The target is the AlpA family phage regulatory protein from Janthinobacterium sp. FT68W.

Target sequence: MHDTKDHSVLRLPASAKKMGRANSTYWQDVKNGTVPPAIRLGKRSVGWLLAELDAILAARALASRTNTPLDIKLFVSILAGPRLSLKKCNETTEGVENV

Starting nanobody, numbered sequentially along the chain: EVQLQASGGGLVQAGGSLRLSCAASGRTSGLAIRAWFRQAPGKEREFVTAINTLRGSSSYTDSVKGRFTISRDNAKNTVYLEMNSLKPEDTAVYYCATATPADLFRLLNQEGGVYWGQGTQVTVSS

The two are predicted to dock like this:
Amino acid sequence: MHDTKDHSVLRLPASAKKMGRANSTYWQDVKNGTVPPAIRLGKRSVGWLLAELDAILAARALASRTNTPLDIKLFVSILAGPRLSLKKCNETTEGVENV
Amino acid sequence: EVQLQASGGGLVQAGGSLRLSCAASGRTSGLAIRAWFRQAPGKEREFVTAINTLRGSSSYTDSVKGRFTISRDNAKNTVYLEMNSLKPEDTAVYYCATATPADLFRLLNQEGGVYWGQGTQVTVSS
């Protein structure tokens, strides 16, 4: 019995609803870096990983309940920030840098 | 349990470079977040940088952006901090820490439930 899916993907309406935001505000949150970047699902479709949205909600809830500061942009950037140059520029011993 | 071994500290002149290492051993399953903190004399310990070793995403405190680079070698379960253009203000004990992604918030607030290594001293002379 295993109905938990760590890799579940939500489309925009469900993602925005999950975060308690209107769709347009949710997109602004993505642009501002307070929600992770969308992942590509196809040529014209994107989504968000449920596990990453859950982690953000858990952090926000804990911060609120304990009255503890949360730097949400820092949190999101560590959790799921840009994957720049992971595979192309500095793949191990290729010896090619960003110039 | 989990052990973090931080190394690579030392004395360097301003403008110089150092590379710190943080190797993890023991029960490291799920400990995908690796972070560096530092504590200068008379100051509170502060966040420097962290990386999600599964995704490769990272972030830095503003004062080190462009000078410090965090990287990973997952085969060795080791994270590196390359520190360039060092300034006297970078003088501190540098601490390595690790946590699960679920405990990232606790890590960033330096709370319990995360694992810390011993510090390594970095001294930048003018």

All structures and effects on binding here are computed estimates, and none has been measured.

The first design changes binder asparagine 52 to tyrosine in CDR2 and proline 101 to leucine in CDR3. The asparagine hydrogen-bonds to the backbone of target Leu79, which the proline only grazes. Bearing these replacements, the binder is predicted to bind far more strongly, and it becomes the current lead. The tyrosine hydrogen-bonds to target Glu52 and lies against Glu52, Ile78 and Leu79, while the leucine covers target Ala51, Glu52 and Ala55. Both probably help by burying more helical surface.

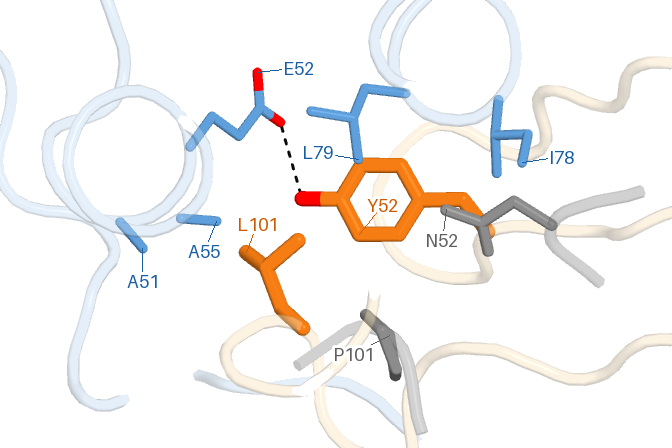
Asparagine 52 to tyrosine and proline 101 to leucine by target Glu52, Ala55 and Leu79, with old side chains gray, new ones orange and target residues blue. Only one of the repeated predictions is pictured each time, with dashes for its possible hydrogen bonds; the description keeps to bonds found in a majority of the models.

Next come binder leucine 31 to asparagine in CDR1, leucine 54 to tryptophan in CDR2 and leucine 108 to methionine in CDR3. Leu31 has no steady contact, Leu54 brushes target Leu49 and Glu52, and Leu108 rests on target Phe75 and Ile78. This variant may well bind less tightly than the current lead, the prediction suggests. The tryptophan reaches target Ala51 and the methionine adds target Leu74, but binder Tyr52 loses target Ile78. The new contacts may come at the expense of established ones.

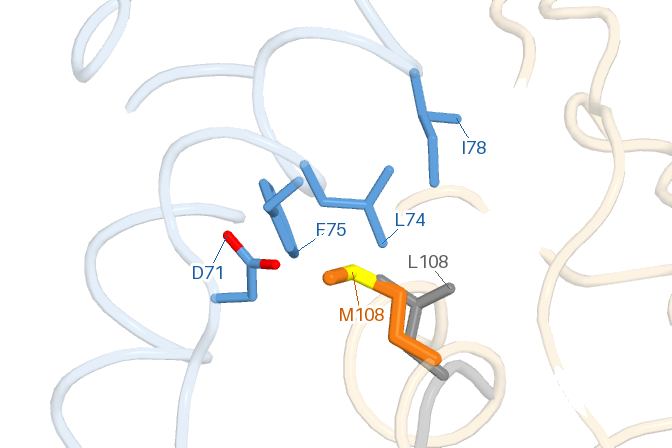
Leucine 108 to methionine near target Leu74, Phe75 and Ile78.

Returning to the lead, we change arginine 55 to glutamine and serine 57 to proline in CDR2, and leucine 104 to tyrosine in CDR3. The arginine forms salt bridges with target Glu52 and Glu97, the serine hydrogen-bonds to the backbone of target Ile78 and Leu79, and the leucine sits on target Phe75, Ile78 and Leu79. When binding is assessed, the prediction is far weaker. No reliable complex emerges, perhaps because charge pairing, hydrogen bonding and nonpolar fit are all disturbed together.

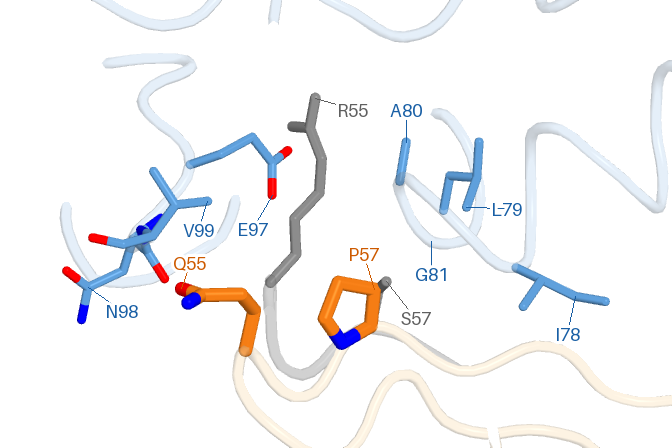
Arginine 55 to glutamine and serine 57 to proline, overlaid on the earlier pose near target Ile78, Leu79 and Glu97.

Now take binder alanine 32 to arginine, serine 59 to isoleucine and phenylalanine 105 to glycine, one in each CDR. The alanine makes no steady contact, the serine hydrogen-bonds to target Ser77 and touches Ile78, and the phenylalanine lies among target Ala59, Leu62, Ala63, Thr68 and Leu70. With these replacements, the binder is expected to bind more strongly, and it becomes the lead. The isoleucine spreads over target Ser77, Ile78, Gly81 and Pro82, while the arginine grazes target Asp6. Glycine gives up most of the ring's contacts, but binder Leu108 gains target Leu74 and binder Asn109 hydrogen-bonds to target Thr68. Removing bulk may let these neighbors settle.

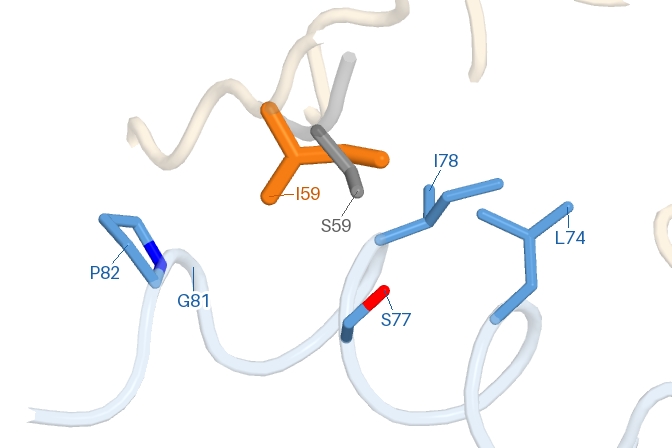
Serine 59 to isoleucine beside target Ser77, Ile78, Gly81 and Pro82.

In this lead, binder Arg55 pairs with target Glu52 and hydrogen-bonds to the Pro37 backbone, and binder Ile59 reaches target Gly81 and Pro82. We change arginine 55 to methionine and isoleucine 59 to serine. The modelled variant may well bind less tightly. Methionine finds no steady partner, and serine regains its bond to target Ser77 but loses Gly81 and Pro82. Lost charge and lost packing are both plausible causes.

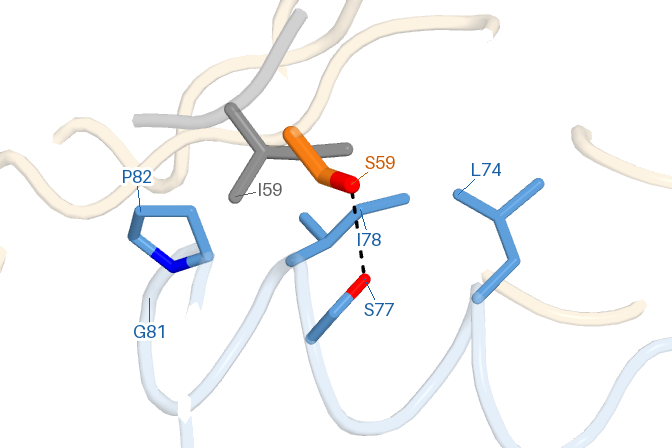
Isoleucine 59 to serine beside target Ser77, Gly81 and Pro82.

Consider binder arginine 32 to glycine, alanine 50 to glycine and leucine 54 to isoleucine. The alanine, in CDR2, touches target Ile78, while the arginine grazes target Asp6 and the leucine skims Leu49 and Glu52. Binding is computed to be weaker than for the lead. Neither glycine holds a contact, and the isoleucine only brushes target Leu49. Even alanine's methyl group may matter against target Ile78, although the glycines could also loosen the binder's fold.

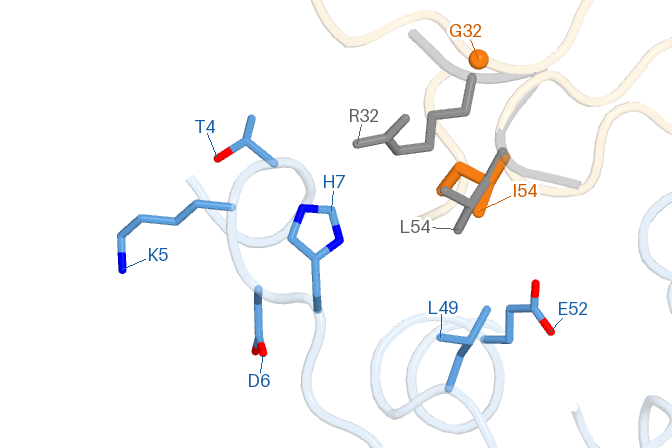
Leucine 54 to isoleucine and arginine 32 to glycine near target Asp6, Leu49 and Glu52.

Another design changes binder alanine 50 to leucine and tyrosine 52 to glutamine. Both original residues touch target Ile78, and the tyrosine also engages Glu52 and Leu79. Bearing this pair, the binder is predicted to bind far less strongly. It shifts position, the glutamine keeps only target Ile78, and the leucine makes glancing contacts. Binder framework residue Phe47 loses target Leu74 and Ile78. Crowding at position 50, loss of the ring, or both may be responsible.

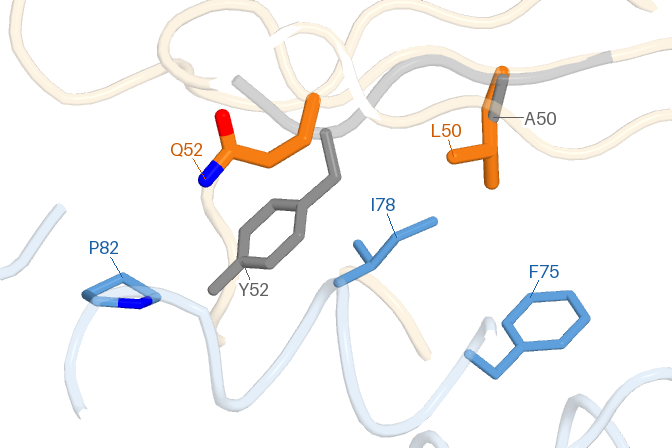
Tyrosine 52 to glutamine and alanine 50 to leucine near target Phe75 and Ile78, with the old binder overlaid on the new pose.

We next change binder serine 57 to alanine, leucine 108 to tryptophan and glutamate 111 to threonine. The serine bonds to the target backbone, the leucine covers target Leu74, Phe75 and Ile78, and the glutamate, in CDR3, skims target Leu62 and Thr66. This variant may well bind far less tightly, as no dependable pose is predicted. Alanine lacks a hydroxyl for hydrogen bonding, and tryptophan may be too large for the leucine's place.

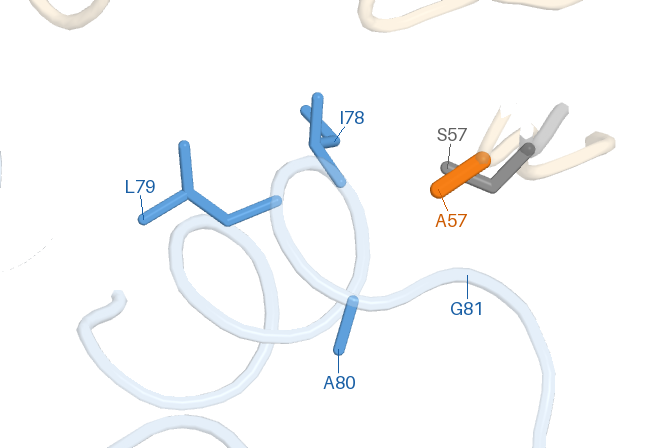
Serine 57 to alanine beside target Ile78 and Leu79.

Within CDR2, take alanine 50 to phenylalanine, leucine 54 to threonine and isoleucine 59 to methionine. The alanine and isoleucine share target Ile78, and the leucine lightly touches target Leu49 and Glu52. Predicted binding falls far below the lead's, and the placement is uncertain. A ring may not fit where a methyl group already meets the target, though the other replacements could contribute.

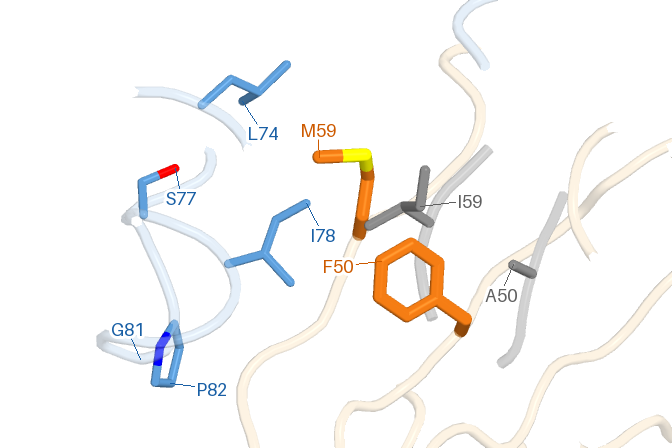
Isoleucine 59 to methionine and alanine 50 to phenylalanine near target Ser77 and Ile78.

Binder Ser58 in CDR2 grazes target Gly81 and Pro82, and binder Gly105 grazes target Ala59, Leu62 and Phe75. We change serine 58 to tyrosine and glycine 105 to aspartate. So altered, the binder is expected to bind far less strongly. In a shifted pose, the tyrosine meets target Pro82 and Arg83, and the aspartate lies against target Ala59 and Phe75. Placing a charge on that nonpolar surface is probably costly.

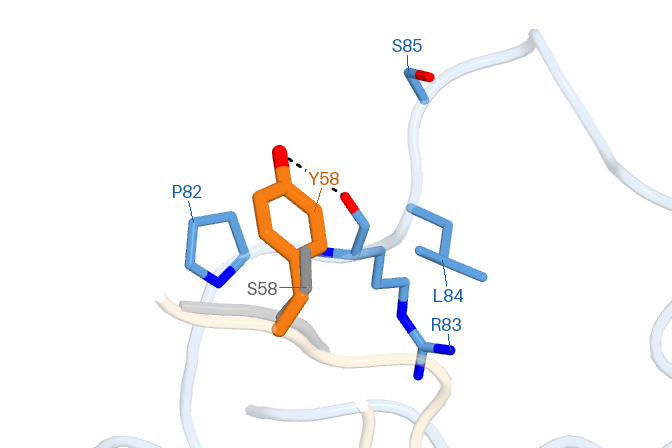
Serine 58 to tyrosine near target Pro82 and Arg83, with the old binder overlaid on the new pose.

Now binder serine 57 goes to tyrosine and leucine 104 to phenylalanine. Both original residues contact target Ile78 and Leu79, the serine through hydrogen bonds and the leucine through packing. The variant may well bind far less tightly, by this prediction. No convincing complex forms, which suggests that one or both sites lack room for a ring.

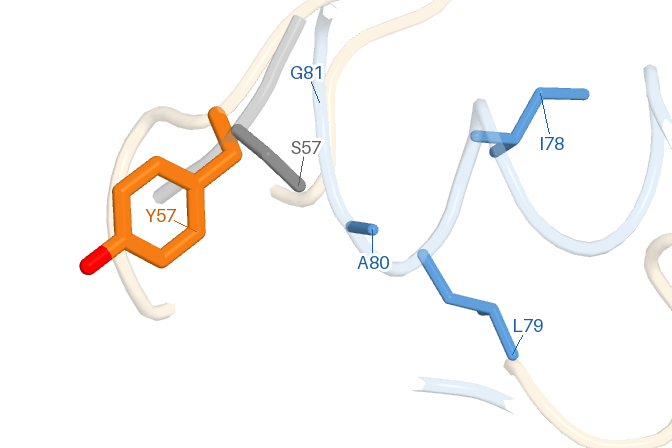
Serine 57 to tyrosine, overlaid on the earlier pose beside target Ile78 and Leu79.

Next are binder arginine 32 to lysine, arginine 55 to tyrosine and leucine 104 to valine. Arg32 brushes target Asp6, Arg55 holds target Pro37 and Glu52, and Leu104 covers target Phe75, Ile78 and Leu79. Binding is again computed to be far weaker, with no trustworthy pose. Tyrosine cannot form the salt bridge, and valine may be too short to fill the leucine's space.

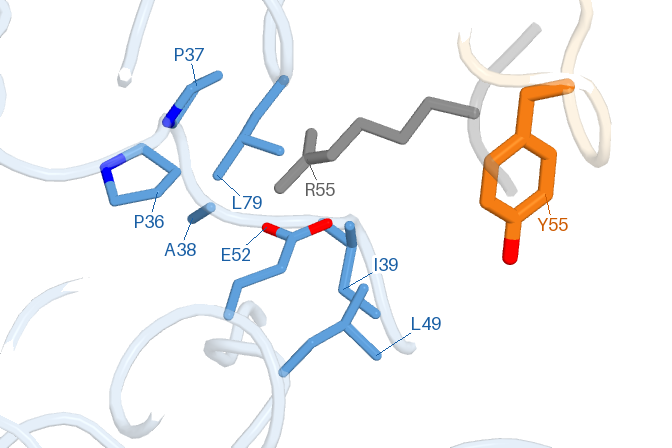
Arginine 55 to tyrosine, overlaid on the earlier pose near target Pro37 and Glu52.

We then change binder arginine 55, the partner of target Glu52, to lysine, and glycine 105, lying loosely by target Leu62 and Phe75, to tyrosine. With both replacements, the binder is predicted to bind far less strongly. Lysine keeps the salt bridge, and tyrosine packs widely and hydrogen-bonds to target Thr68 and the Pro69 backbone. However, the binder moves, and its Phe47 and Ala50 both lose target Ile78. A side chain rich in contacts may still push its neighbors out of place.

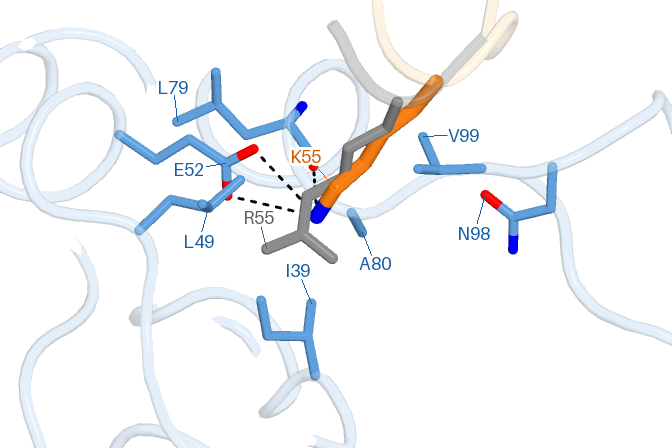
Arginine 55 to lysine near target Glu52 and Leu79.

Consider binder leucine 54 to glycine, isoleucine 59 to serine and leucine 101 to isoleucine. Leu54 skims target Leu49 and Glu52, Ile59 spans target Ser77 to Pro82, and Leu101 touches target Ala51, Glu52, Ala55 and Leu79. The modelled variant may well bind far less tightly. Glycine has no steady contact, serine again loses target Gly81 and Pro82, and the new isoleucine keeps only target Leu79. Binder Tyr52 also loses its bond to target Glu52. Isoleucine branches nearer the backbone than leucine, which may spoil its reach.

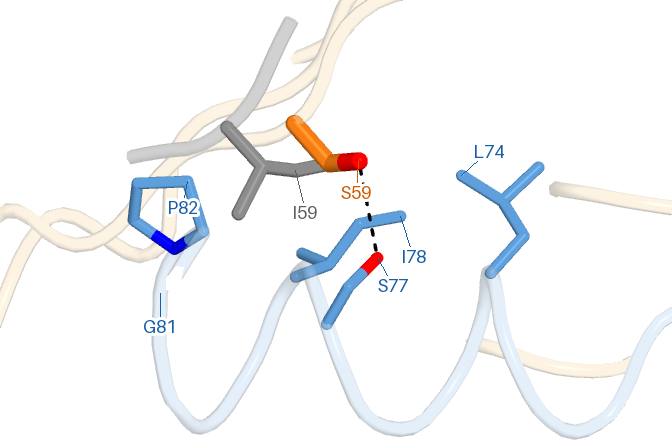
Isoleucine 59 to serine near target Ser77, Ile78 and Pro82.

Another design combines binder arginine 32 to alanine, tyrosine 52 to valine and leucine 101 to isoleucine. The arginine grazes target Asp6, while the tyrosine and leucine share target Glu52 and Leu79. Its predicted binding is far weaker than the lead's. No pose is well defined, plausibly because two supports of the same patch change together.

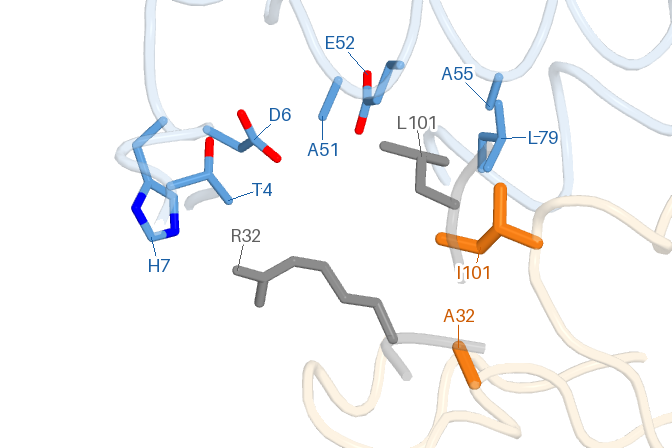
Leucine 101 to isoleucine and arginine 32 to alanine near target Asp6, Glu52 and Leu79.

Now take binder leucine 54 to isoleucine, with alanine 102 to methionine and glutamate 111 to methionine in CDR3. These residues lightly touch target Leu49 and Glu52, Ala55 and Ala58, and Leu62 and Thr66, respectively. Bearing these replacements, the binder is expected to bind more strongly, and it becomes the lead. Met102 rests on target Asp54 and Ala55, and Met111 on target Leu62, while the isoleucine stays peripheral. Binder Asn109 moves its hydrogen bond to the target Pro69 backbone. The flexible methionines probably add packing at the rim without disturbing the center.

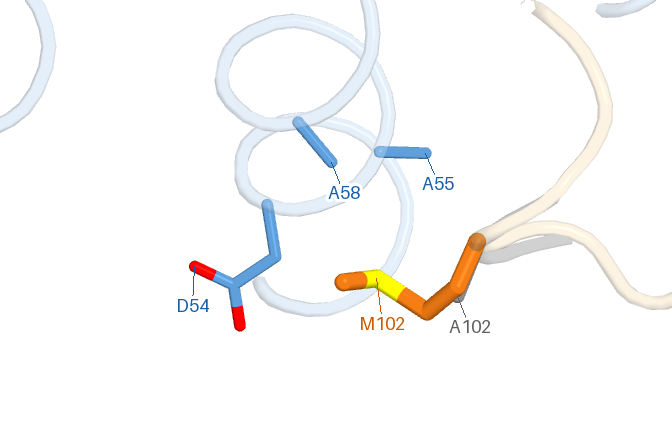
Alanine 102 to methionine beside target Asp54, Ala55 and Ala58.

From this lead, we change glycine 30 to aspartate in CDR1, tyrosine 52 to histidine and arginine 55 to valine. The glycine has no steady contact, the tyrosine and arginine both engage target Glu52, and the arginine also bonds to target Pro37 and Asn98. The variant may well bind far less tightly, the prediction indicates. In a shifted pose, histidine only brushes target Ile78 and Leu79, and valine loses contact. The aspartate pairs with target Lys5 but nears the like-charged Asp3, which seems poor compensation for releasing Glu52.

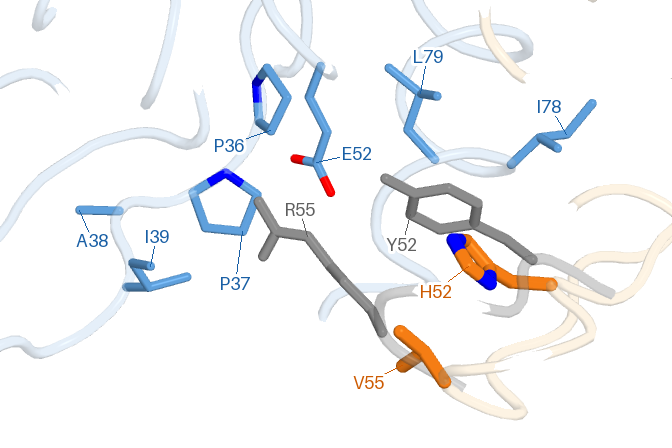
Arginine 55 to valine and tyrosine 52 to histidine near target Pro37, Glu52 and Leu79.

Next come binder isoleucine 54 to histidine, leucine 104 to phenylalanine and leucine 108 to tyrosine. The isoleucine grazes target His7, Leu49 and Val96, and both leucines press on target Phe75 and Ile78. Computed binding is far weaker. The histidine has no steady contact, the phenylalanine misses target Leu79, and the tyrosine holds only target Leu74. The pose shifts, and binder Phe47 and Ala50 lose target Ile78, as if the rings were wedging the surfaces apart.

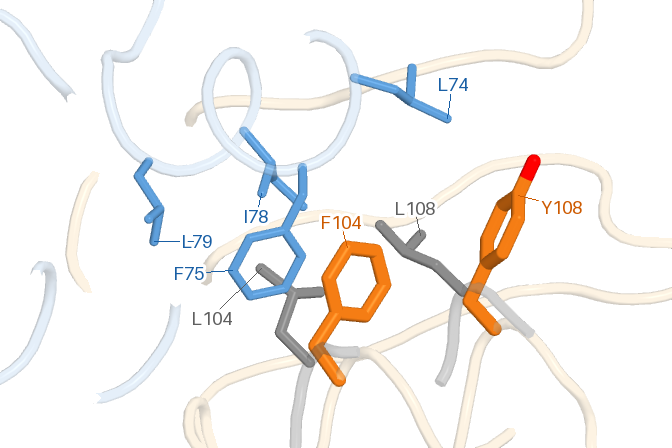
Leucine 104 to phenylalanine and leucine 108 to tyrosine by target Leu74, Phe75, Ile78 and Leu79.

Within CDR3, we change leucine 101 to tryptophan, glycine 105 to aspartate and leucine 108 to phenylalanine. Leu101 spans target Ala51, Glu52, Ala55 and Leu79, Gly105 lies near target Phe75, and Leu108 covers target Leu74, Phe75 and Ile78. So changed, the binder is predicted to bind far less strongly. It has no reliable placement, possibly because of both excess bulk and a charge facing nonpolar residues.

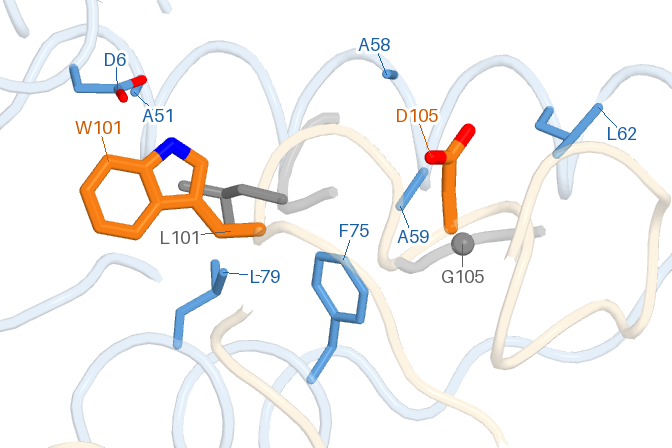
Leucine 101 to tryptophan and glycine 105 to aspartate near target Ala51, Leu62, Phe75 and Leu79.

The best design overall is therefore the lead carrying Arg32, Tyr52, Ile54, Ile59, Leu101, Met102, Gly105 and Met111. Its interface is modelled with confidence, and it is predicted to bind far more strongly than the starting nanobody.

Its sequence is: EVQLQASGGGLVQAGGSLRLSCAASGRTSGLRIRAWFRQAPGKEREFVTAIYTIRGSSIYTDSVKGRFTISRDNAKNTVYLEMNSLKPEDTAVYYCATATLMDLGRLLNQMGGVYWGQGTQVTVSS

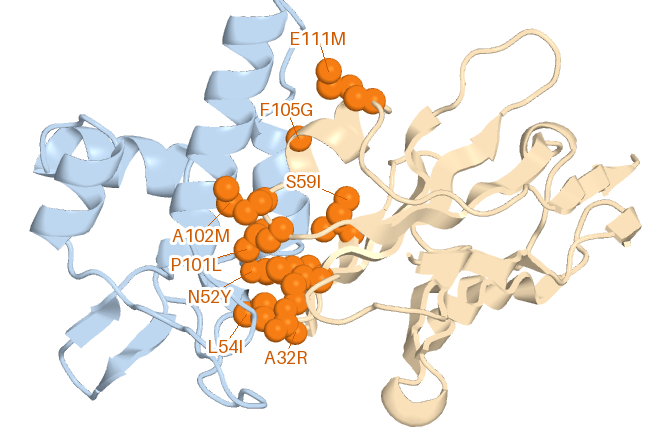
The final complex, with the target pale blue, the binder pale orange and side chains that differ from the start as orange spheres.

The predictions favor a close nonpolar fit around target Leu74, Phe75, Ile78 and Leu79. The binder supplies it with Phe47, a small Ala50, Ile59 and leucines at 101, 104 and 108. They also favor precise polar partners: binder Tyr52 and Arg55 for target Glu52, and binder Ser57 for the backbone of target Ile78 and Leu79. At the rim, methionines at binder positions 102 and 111 appear to suit target Ala55 and Leu62.

The predictions disfavor rings at binder positions 50, 57, 101, 104 and 108, aspartate or tyrosine in place of Gly105, and giving up Tyr52 or Arg55. Since every design combines replacements, these preferences are inferred from groups of changes. The favored designs add contact where there is room while keeping the central fit around target Ile78.